The target is the core of an archaeal Like-Sm ribonucleoprotein.

Target sequence: MSVLDASRRLTSELTSLIDKRVKIVLADGRSYEGRLVGFDTPSLNILLQNAVDDKGNRYPKVIVRGERLSEIIVLEIPLFDPEEFKNIIIKEMKLPEHLVKIIPEARVVEVQGRYRVSERGVEGTGPIAETLYRLLEQYLETRRKMIKGE

Starting binder sequence: QRERERERERERELRERRRETIRFLRENGFSDSAIAEARYAFRIQRASLDNPLYDVSLVIEPGRVDLVFRFRQ

The predicted pose of the binder on its target:
């Protein structure tokens, strides 16, 4: 994997974590836990909301400089998982695997080179798009129940 | 050809480790939510096997599973 490919994947992963709880561990051992609001590239400065540090102090917002990062700990997984949804599409719509591709940077599942599915919805029209939309809504509802309490 | 075989071996090892970890979580009473987090973590870890910027690991805590991105600097 090239450094450029790794950077694109990191951006995709962090984008999926927007509004989710994360814990940021710095090189000196300090840490902040809060809701991920945003980040920049390539510097990877991170903005947290409602943060609590390792000493229990609370802050409305914290900006962490990327050069100080040691670890990012995911405390709340994303609702939409493209790999899992791809498998649902292949199974339920009986499509060959090569017609269902993942665009990792965008966190999108592309079907037949024509339809794009993400947590926001389905791009495209017609019977296939309507089927994808129904599968997506069922999937997201199942995920909400699983993550929320089960 | 040899590189492909090594890659297949790493994939097999990761699948076996995932299977063993999921079994451990079930046997020790972890919730379906924690198991879902573990499955997600392994998916991200597999996608990051040869990543030069960070590695991805799974940490088992009492009653939960954490996904950790550790930067290589």
């Amino acid at each position: 994997m090239s450094v450029l490919d790794a950077s694109r994947r990191l951006t995709s992963e962090l984008t999926s974590l927007i509004d989710k709880r994360v814990k940021i561990v710095l090189a000196d051992g300090r840490s902040y836990e809060g809701r991920l609001v945003g980040f920049d590239t390539p510097s990877l400065n991170i903005l947290l909301q409602n943060a609590v540090d390792d000493k229990g102090n609370r802050y409305p917002k914290v900006i962490v400089r990327g050069e100080r990062l040691s670890e990012i700990i995911v405390l709340e997984i994303p609702l939409f998982d493209p790999e899992e949804f791809k498998n649902i599409i292949i199974k339920e719509m009986k499509l060959p695997e090569h017609l269902v591709k993942i665009i990792p940077e965008a966190r999108v599942v592309e079907v037949q080179g024509r339809y794009r599915v993400s947590e926001r919805g389905v791009e495209g029209t017609g019977p296939i798009a309507e089927t994808l939309y129904r599968l997506l809504e069922q999937y997201l509802e199942t995920r909400r129940k699983m993550i929320k309490g089960e | 050809q040899r590189e492909r075989e090594r890659e297949r071996e790493r994939e097999r090892e990761l699948r076996e480790r995932r299977r063993e970890t999921i079994r451990f979580l079930r046997e020790n009473g972890f919730s379906d939510s924690a198991i879902a987090e573990a499955r997600y973590a392994f998916r991200i870890q597999r996608a990051s096997l040869d990543n030069p910027l960070y590695d991805v690991s799974l940490v088992i805590e009492p009653g939960r599973v954490d996904l950790v991105f550790r930067f290589r600097q």

All structures and outcomes described here come from computational prediction, not measurement, and real binding may differ.

## Trial 1

The binder's second helix receives R46→I and A47→R. R46 has no consistent contact, and A47 only grazes target M1 and R9. In the variant, the predicted interaction with the target is strengthened, making it the running best.

I46 stays out of contact, while R47 forms a salt bridge with target E13 and lies against target R9. The bridge probably outweighs the repulsion between the arginines.

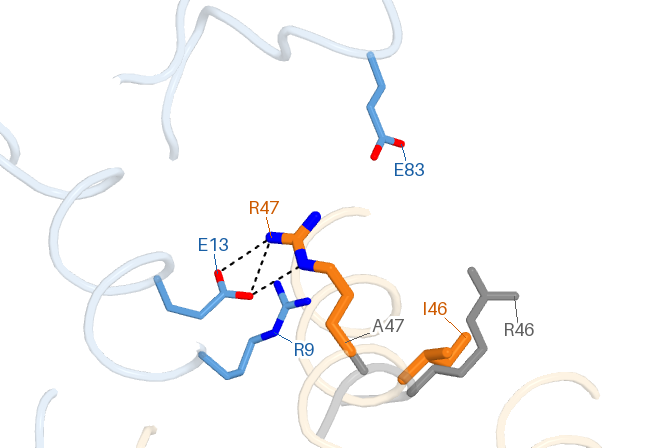
A47→R and R46→I near target R9, E13 and E83, with old side chains gray, new ones orange and target residues blue. Only one of the repeated predictions is pictured each time, with dashes for its possible hydrogen bonds; the text goes by what most predictions agree on, which may be fewer bonds.

## Trial 2

Y54→F, D66→Y and F69→I alter the binder's strands. Y54 touches target L10, and D66 target I73. F69 contacts target E13 and V74 and shares a backbone hydrogen bond with target I72. The variant is predicted to be by far the weaker binder.

No reliable complex emerges, so contacts cannot explain the loss or assign it to one mutation.

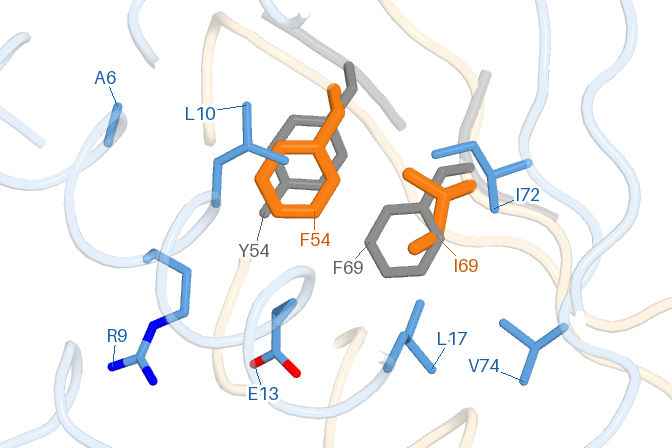
F69→I and Y54→F among target R9, L10, E13, I72 and V74.

## Trial 3

The mutations are L49→Y, N51→V, F71→N and Q73→T. In binder loops, L49 brushes target M1, while N51 and Q73 hydrogen-bond to the backbone of target A6 and L69, respectively. F71, on the second strand, nestles among target L10, L44, L69 and I72. After these changes, the binder is expected to hold on much more loosely.

Its position becomes uncertain. Polar asparagine plausibly suits the hydrophobic pocket around F71 poorly.

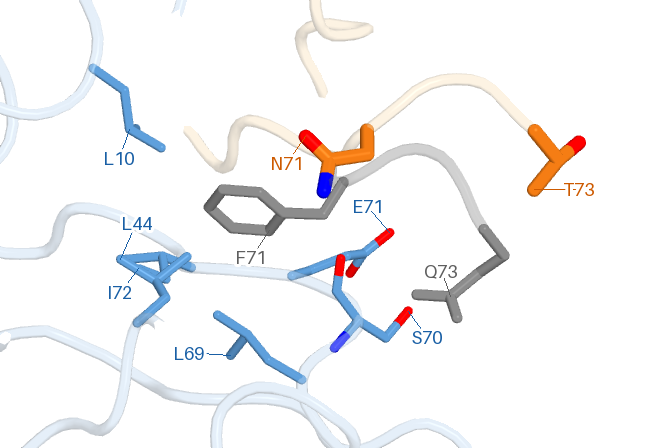
F71→N and Q73→T beside target L10, L44, L69 and I72.

## Trial 4

I44→V, L53→E and F71→A come together. Helical I44 touches target E13, loop residue L53 rests on target A6 and S7, and F71 occupies its pocket. Computed binding strength shrinks sharply.

The model finds no convincing arrangement. Alanine would leave the pocket largely empty, and glutamate would replace a nonpolar contact with a charge; either could contribute.

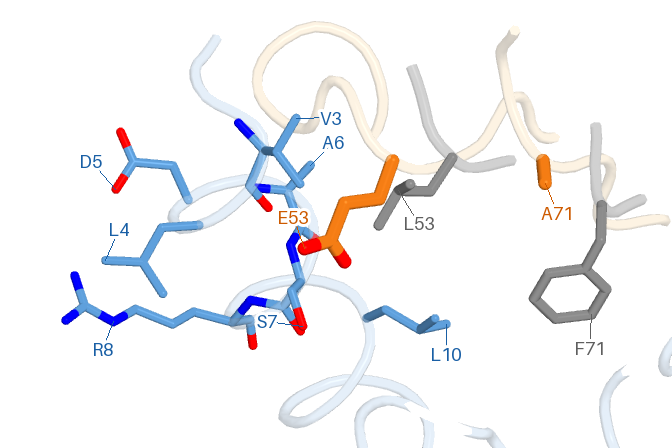
F71→A and L53→E, with target A6, S7 and L10.

## Trial 5

The binder takes I44→N, N51→M, P52→F and L67→V. I44 meets target E13, N51 and P52 touch target A6, and strand residue L67 contacts target V74 and pairs with its backbone. Against the running best, the mutations are predicted to leave a far poorer binder.

Without a dependable complex, the cause is unclear, although replacing both N51 and P52 may reshape their loop.

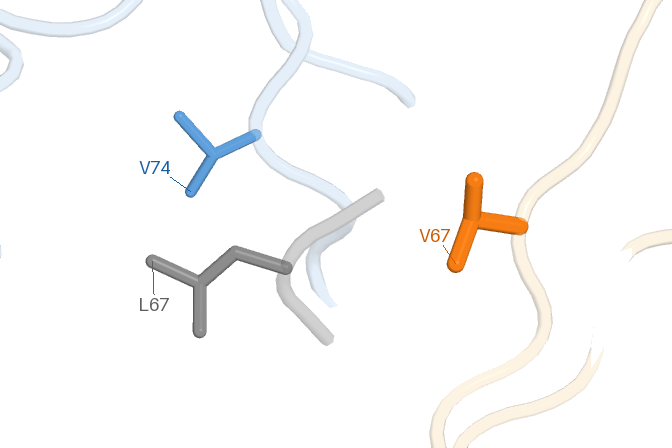
L67→V next to target V74.

## Trial 6

S33→Q changes a helix residue that hydrogen-bonds to the backbone of target I147. F69→P changes the strand residue paired with target I72. The variant is modelled as binding much more loosely.

It has no well-defined placement. Proline lacks a backbone NH and fits strands poorly, so it probably disrupts pairing between the proteins.

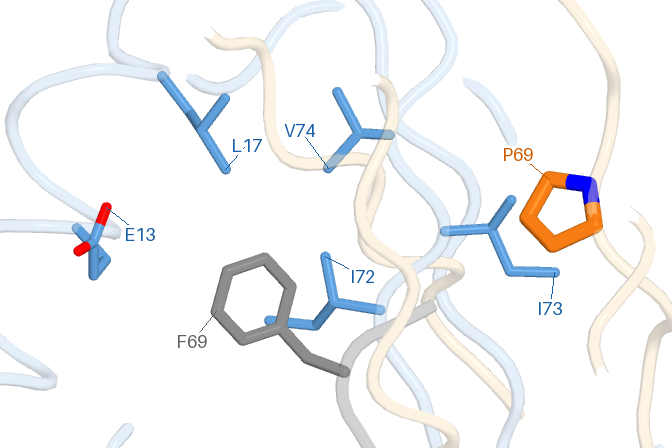
F69→P near target I72, I73 and V74.

## Trial 7

This trial combines L53→D, L67→I, F69→E and Q73→L. L53 touches target A6 and S7, L67 and F69 both contact target V74, and Q73 bonds to the backbone of target L69. The predicted interaction is greatly weakened.

No trustworthy complex results. One possible cause is E69, which would bring negative charge near target E13 and the nonpolar V74.

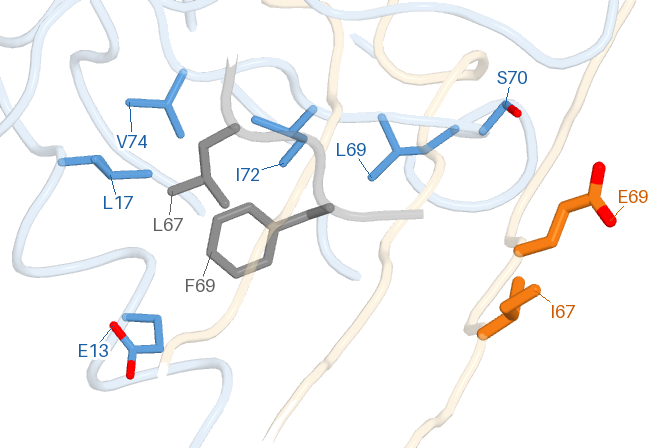
F69→E and L67→I, with target E13, I72 and V74.

## Trial 8

The mutations are D32→I, R43→K, R47→Y and F69→L. D32 skims target M146 and E150, R43 and R47 form salt bridges with target D81 and E13, respectively, and F69 touches target E13 and V74. Built from the running best, the variant is computed to be much the weaker binder.

Its docking is unresolved. Tyrosine cannot replace the R47 salt bridge, which may account for part of the loss.

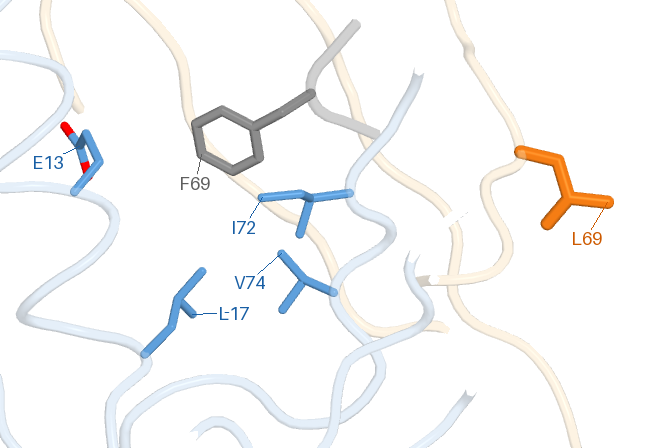
F69→L beside target E13, L17, I72 and V74.

## Trial 9

E37→A shortens a helix residue lying against target I77, and L53→M replaces the leucine on target A6 and S7. The binder is expected to hold on about as tightly as the running best, which stays in place.

A37 hardly reaches target I77, while M53 keeps the leucine's contacts. Methionine seems an adequate nonpolar substitute, and the glutamate apparently contributes little.

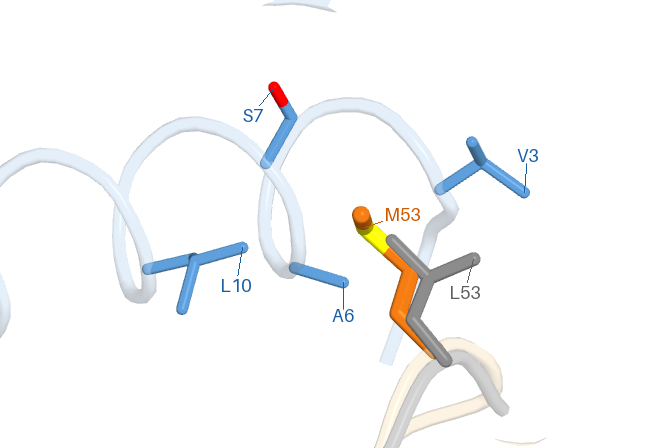
L53→M near target V3, A6, S7 and L10.

## Trial 10

E37→M and I44→V alter the helix where it meets target I77 and E13. D66→Y and F69→I alter the strand along target I72, I73 and V74. Predicted binding strength grows, and all four mutations are carried forward.

M37 spreads across target L75, E76 and I77, a largely hydrophobic stretch that probably suits methionine. V44 and Y66 retain their predecessors' contacts, and I69 keeps its backbone bond but packs less. D66→Y and F69→I also appear in trial 2, so their effect evidently depends on the accompanying changes.

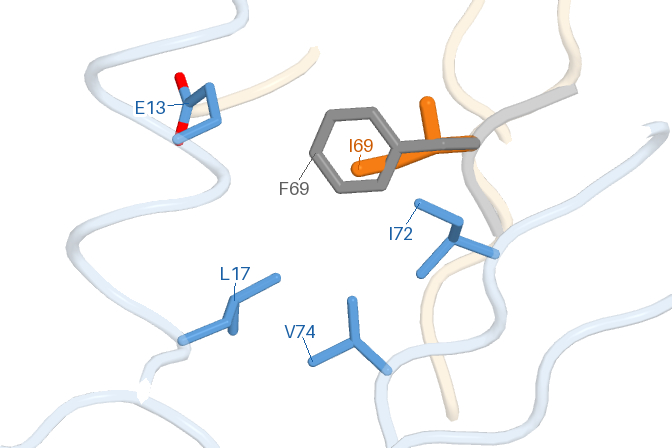
F69→I with target E13, L17, I72 and V74.

## Trial 11

D32→N changes a residue on the fringe of target M146 and E150, and L67→G removes the side chain against target V74. The pair is predicted to leave a much poorer binder.

The model cannot place it reliably. Glycine's flexibility may loosen the strand where it pairs with the target.

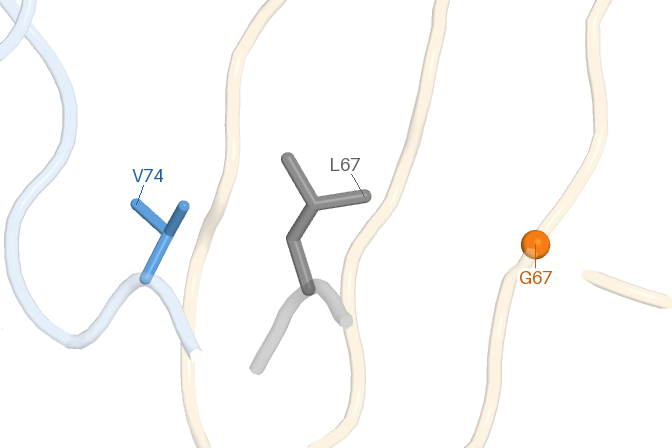
L67→G beside target V74.

## Trial 12

D32→P and S48→N both lie in the second helix. D32 lightly touches target M146 and E150, and S48 target R9. In the model, the variant binds much like the running best and is not adopted.

P32 has no lasting contact, while N48 meets target R9 and hydrogen-bonds to target E13. Such polar contacts may gain little over bonds to water.

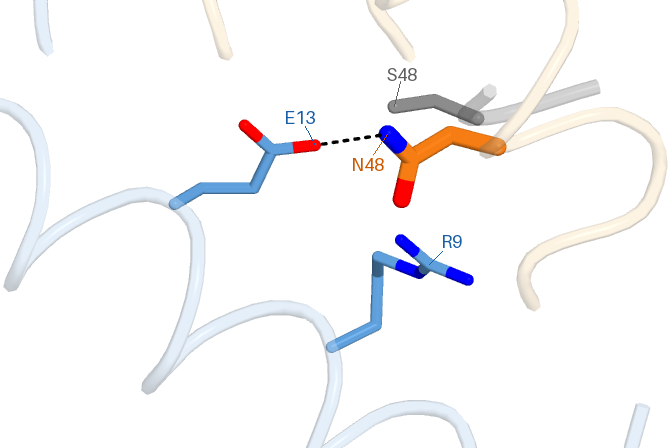
S48→N near target R9 and E13.

## Trial 13

The mutations are M37→Y, Y40→V and Y66→V. M37 covers target L75 through I77, its helix neighbor Y40 covers target I77 and P78, and Y66 touches target I73. The computed interaction is severely weakened.

Y37 hydrogen-bonds to the backbone of target V74 but loses target L75 and E76. V40 no longer reaches target P78, while V66 still touches target I73. Reduced coverage of this surface is a likely cause.

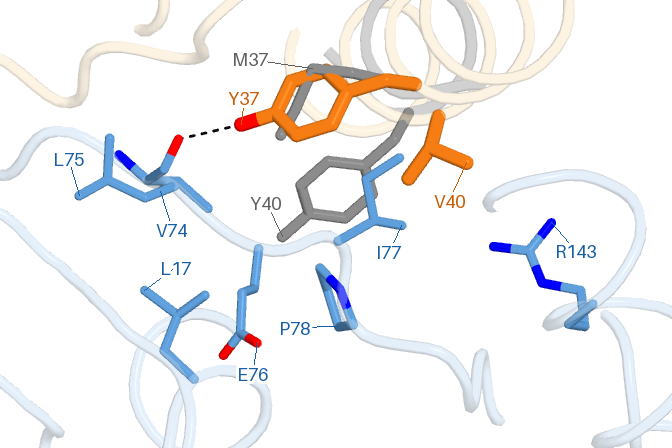
M37→Y and Y40→V along target V74, L75, I77 and P78.

## Trial 14

M37→W and Y40→L replace the residues covering target L75 through P78, and N51→L changes a loop residue touching target M1 and A6. The variant is expected to be the weaker binder by a wide margin.

No credible complex forms. As in trial 13, a ring at position 37 accompanies the loss of Y40, so their effects cannot be separated.

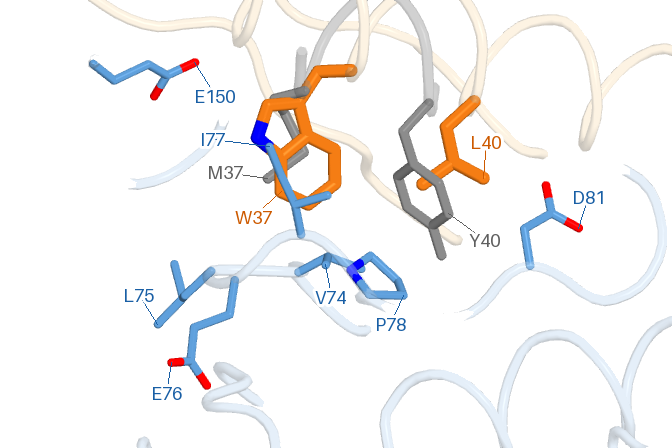
M37→W and Y40→L near target L75, I77 and P78.

## Trial 15

A36→W enlarges a helix residue against target M146, and V68→F enlarges a strand residue against target E71 and I73. The binder is predicted to hold on far more loosely.

Its orientation is left undetermined. Either ring may be too bulky for its site.

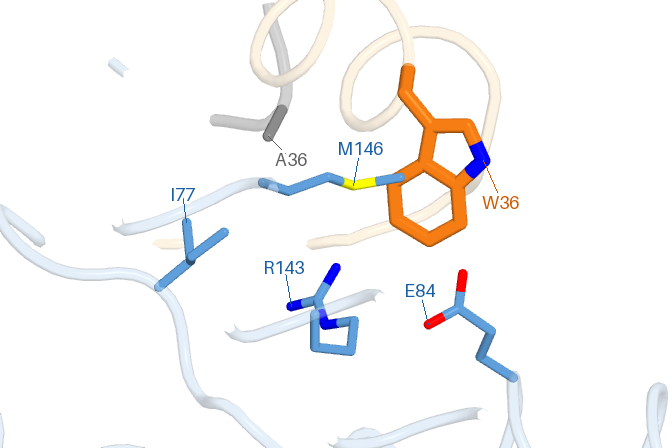
A36→W among target I77, R143 and M146.

## Trial 16

The binder receives F30→Y, Y54→F and L67→A. Loop residue F30 makes no sustained contact, Y54 touches target L10, and L67 pairs with target V74. Modelled binding strength grows, and the mutations are kept.

Y30 remains out of contact, F54 touches both target R9 and L10, and A67 preserves the pairing and contact with target V74. Binder M37 and Y40 now reach that valine too, perhaps because alanine leaves room. Y54→F, also present in trial 2, is tolerated in this combination.

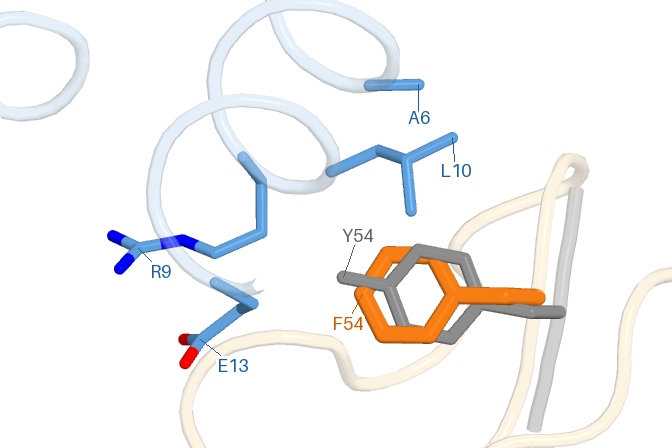
Y54→F with target A6, R9, L10 and E13.

## What the target wants

The best design combines the mutations of trials 1, 10 and 16 and is predicted to bind far better than the starting binder.

Final sequence: QRERERERERERELRERRRETIRFLRENGYSDSAIAMARYAFRVQIRSLDNPLFDVSLVIEPGRVYAVIRFRQ

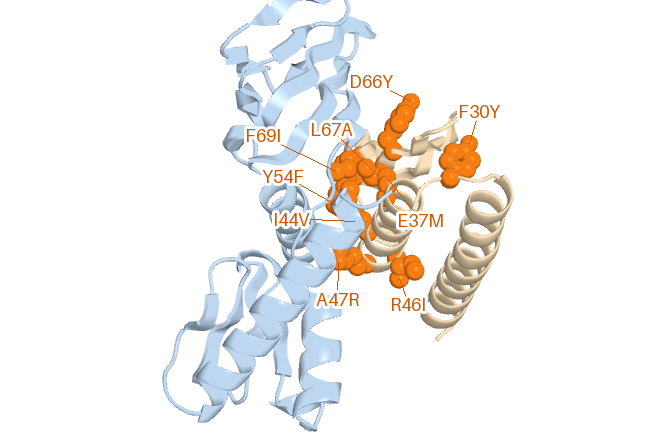
The final complex, with the target pale blue, the binder pale orange and side chains that differ from the start as orange spheres.

The predictions favor a binder strand that pairs, through A67, I69 and F71, with the backbone of target V74, I72 and S70. They favor a large hydrophobic side chain at binder position 71 for the pocket around target L10 and L44, and nonpolar residues at positions 53 and 54 along the target's first helix. On the binder's second helix, they favor flexible M37 and aromatic Y40 over target V74 through P78, with R43 and R47 facing target E13, D81 and E83.

The predictions disfavor proline or glycine in the pairing strand, small or polar residues at binder position 71, acidic residues at 53 and 69, and added bulk at 36 and 68. These preferences remain inferences, because every trial changes several residues at once.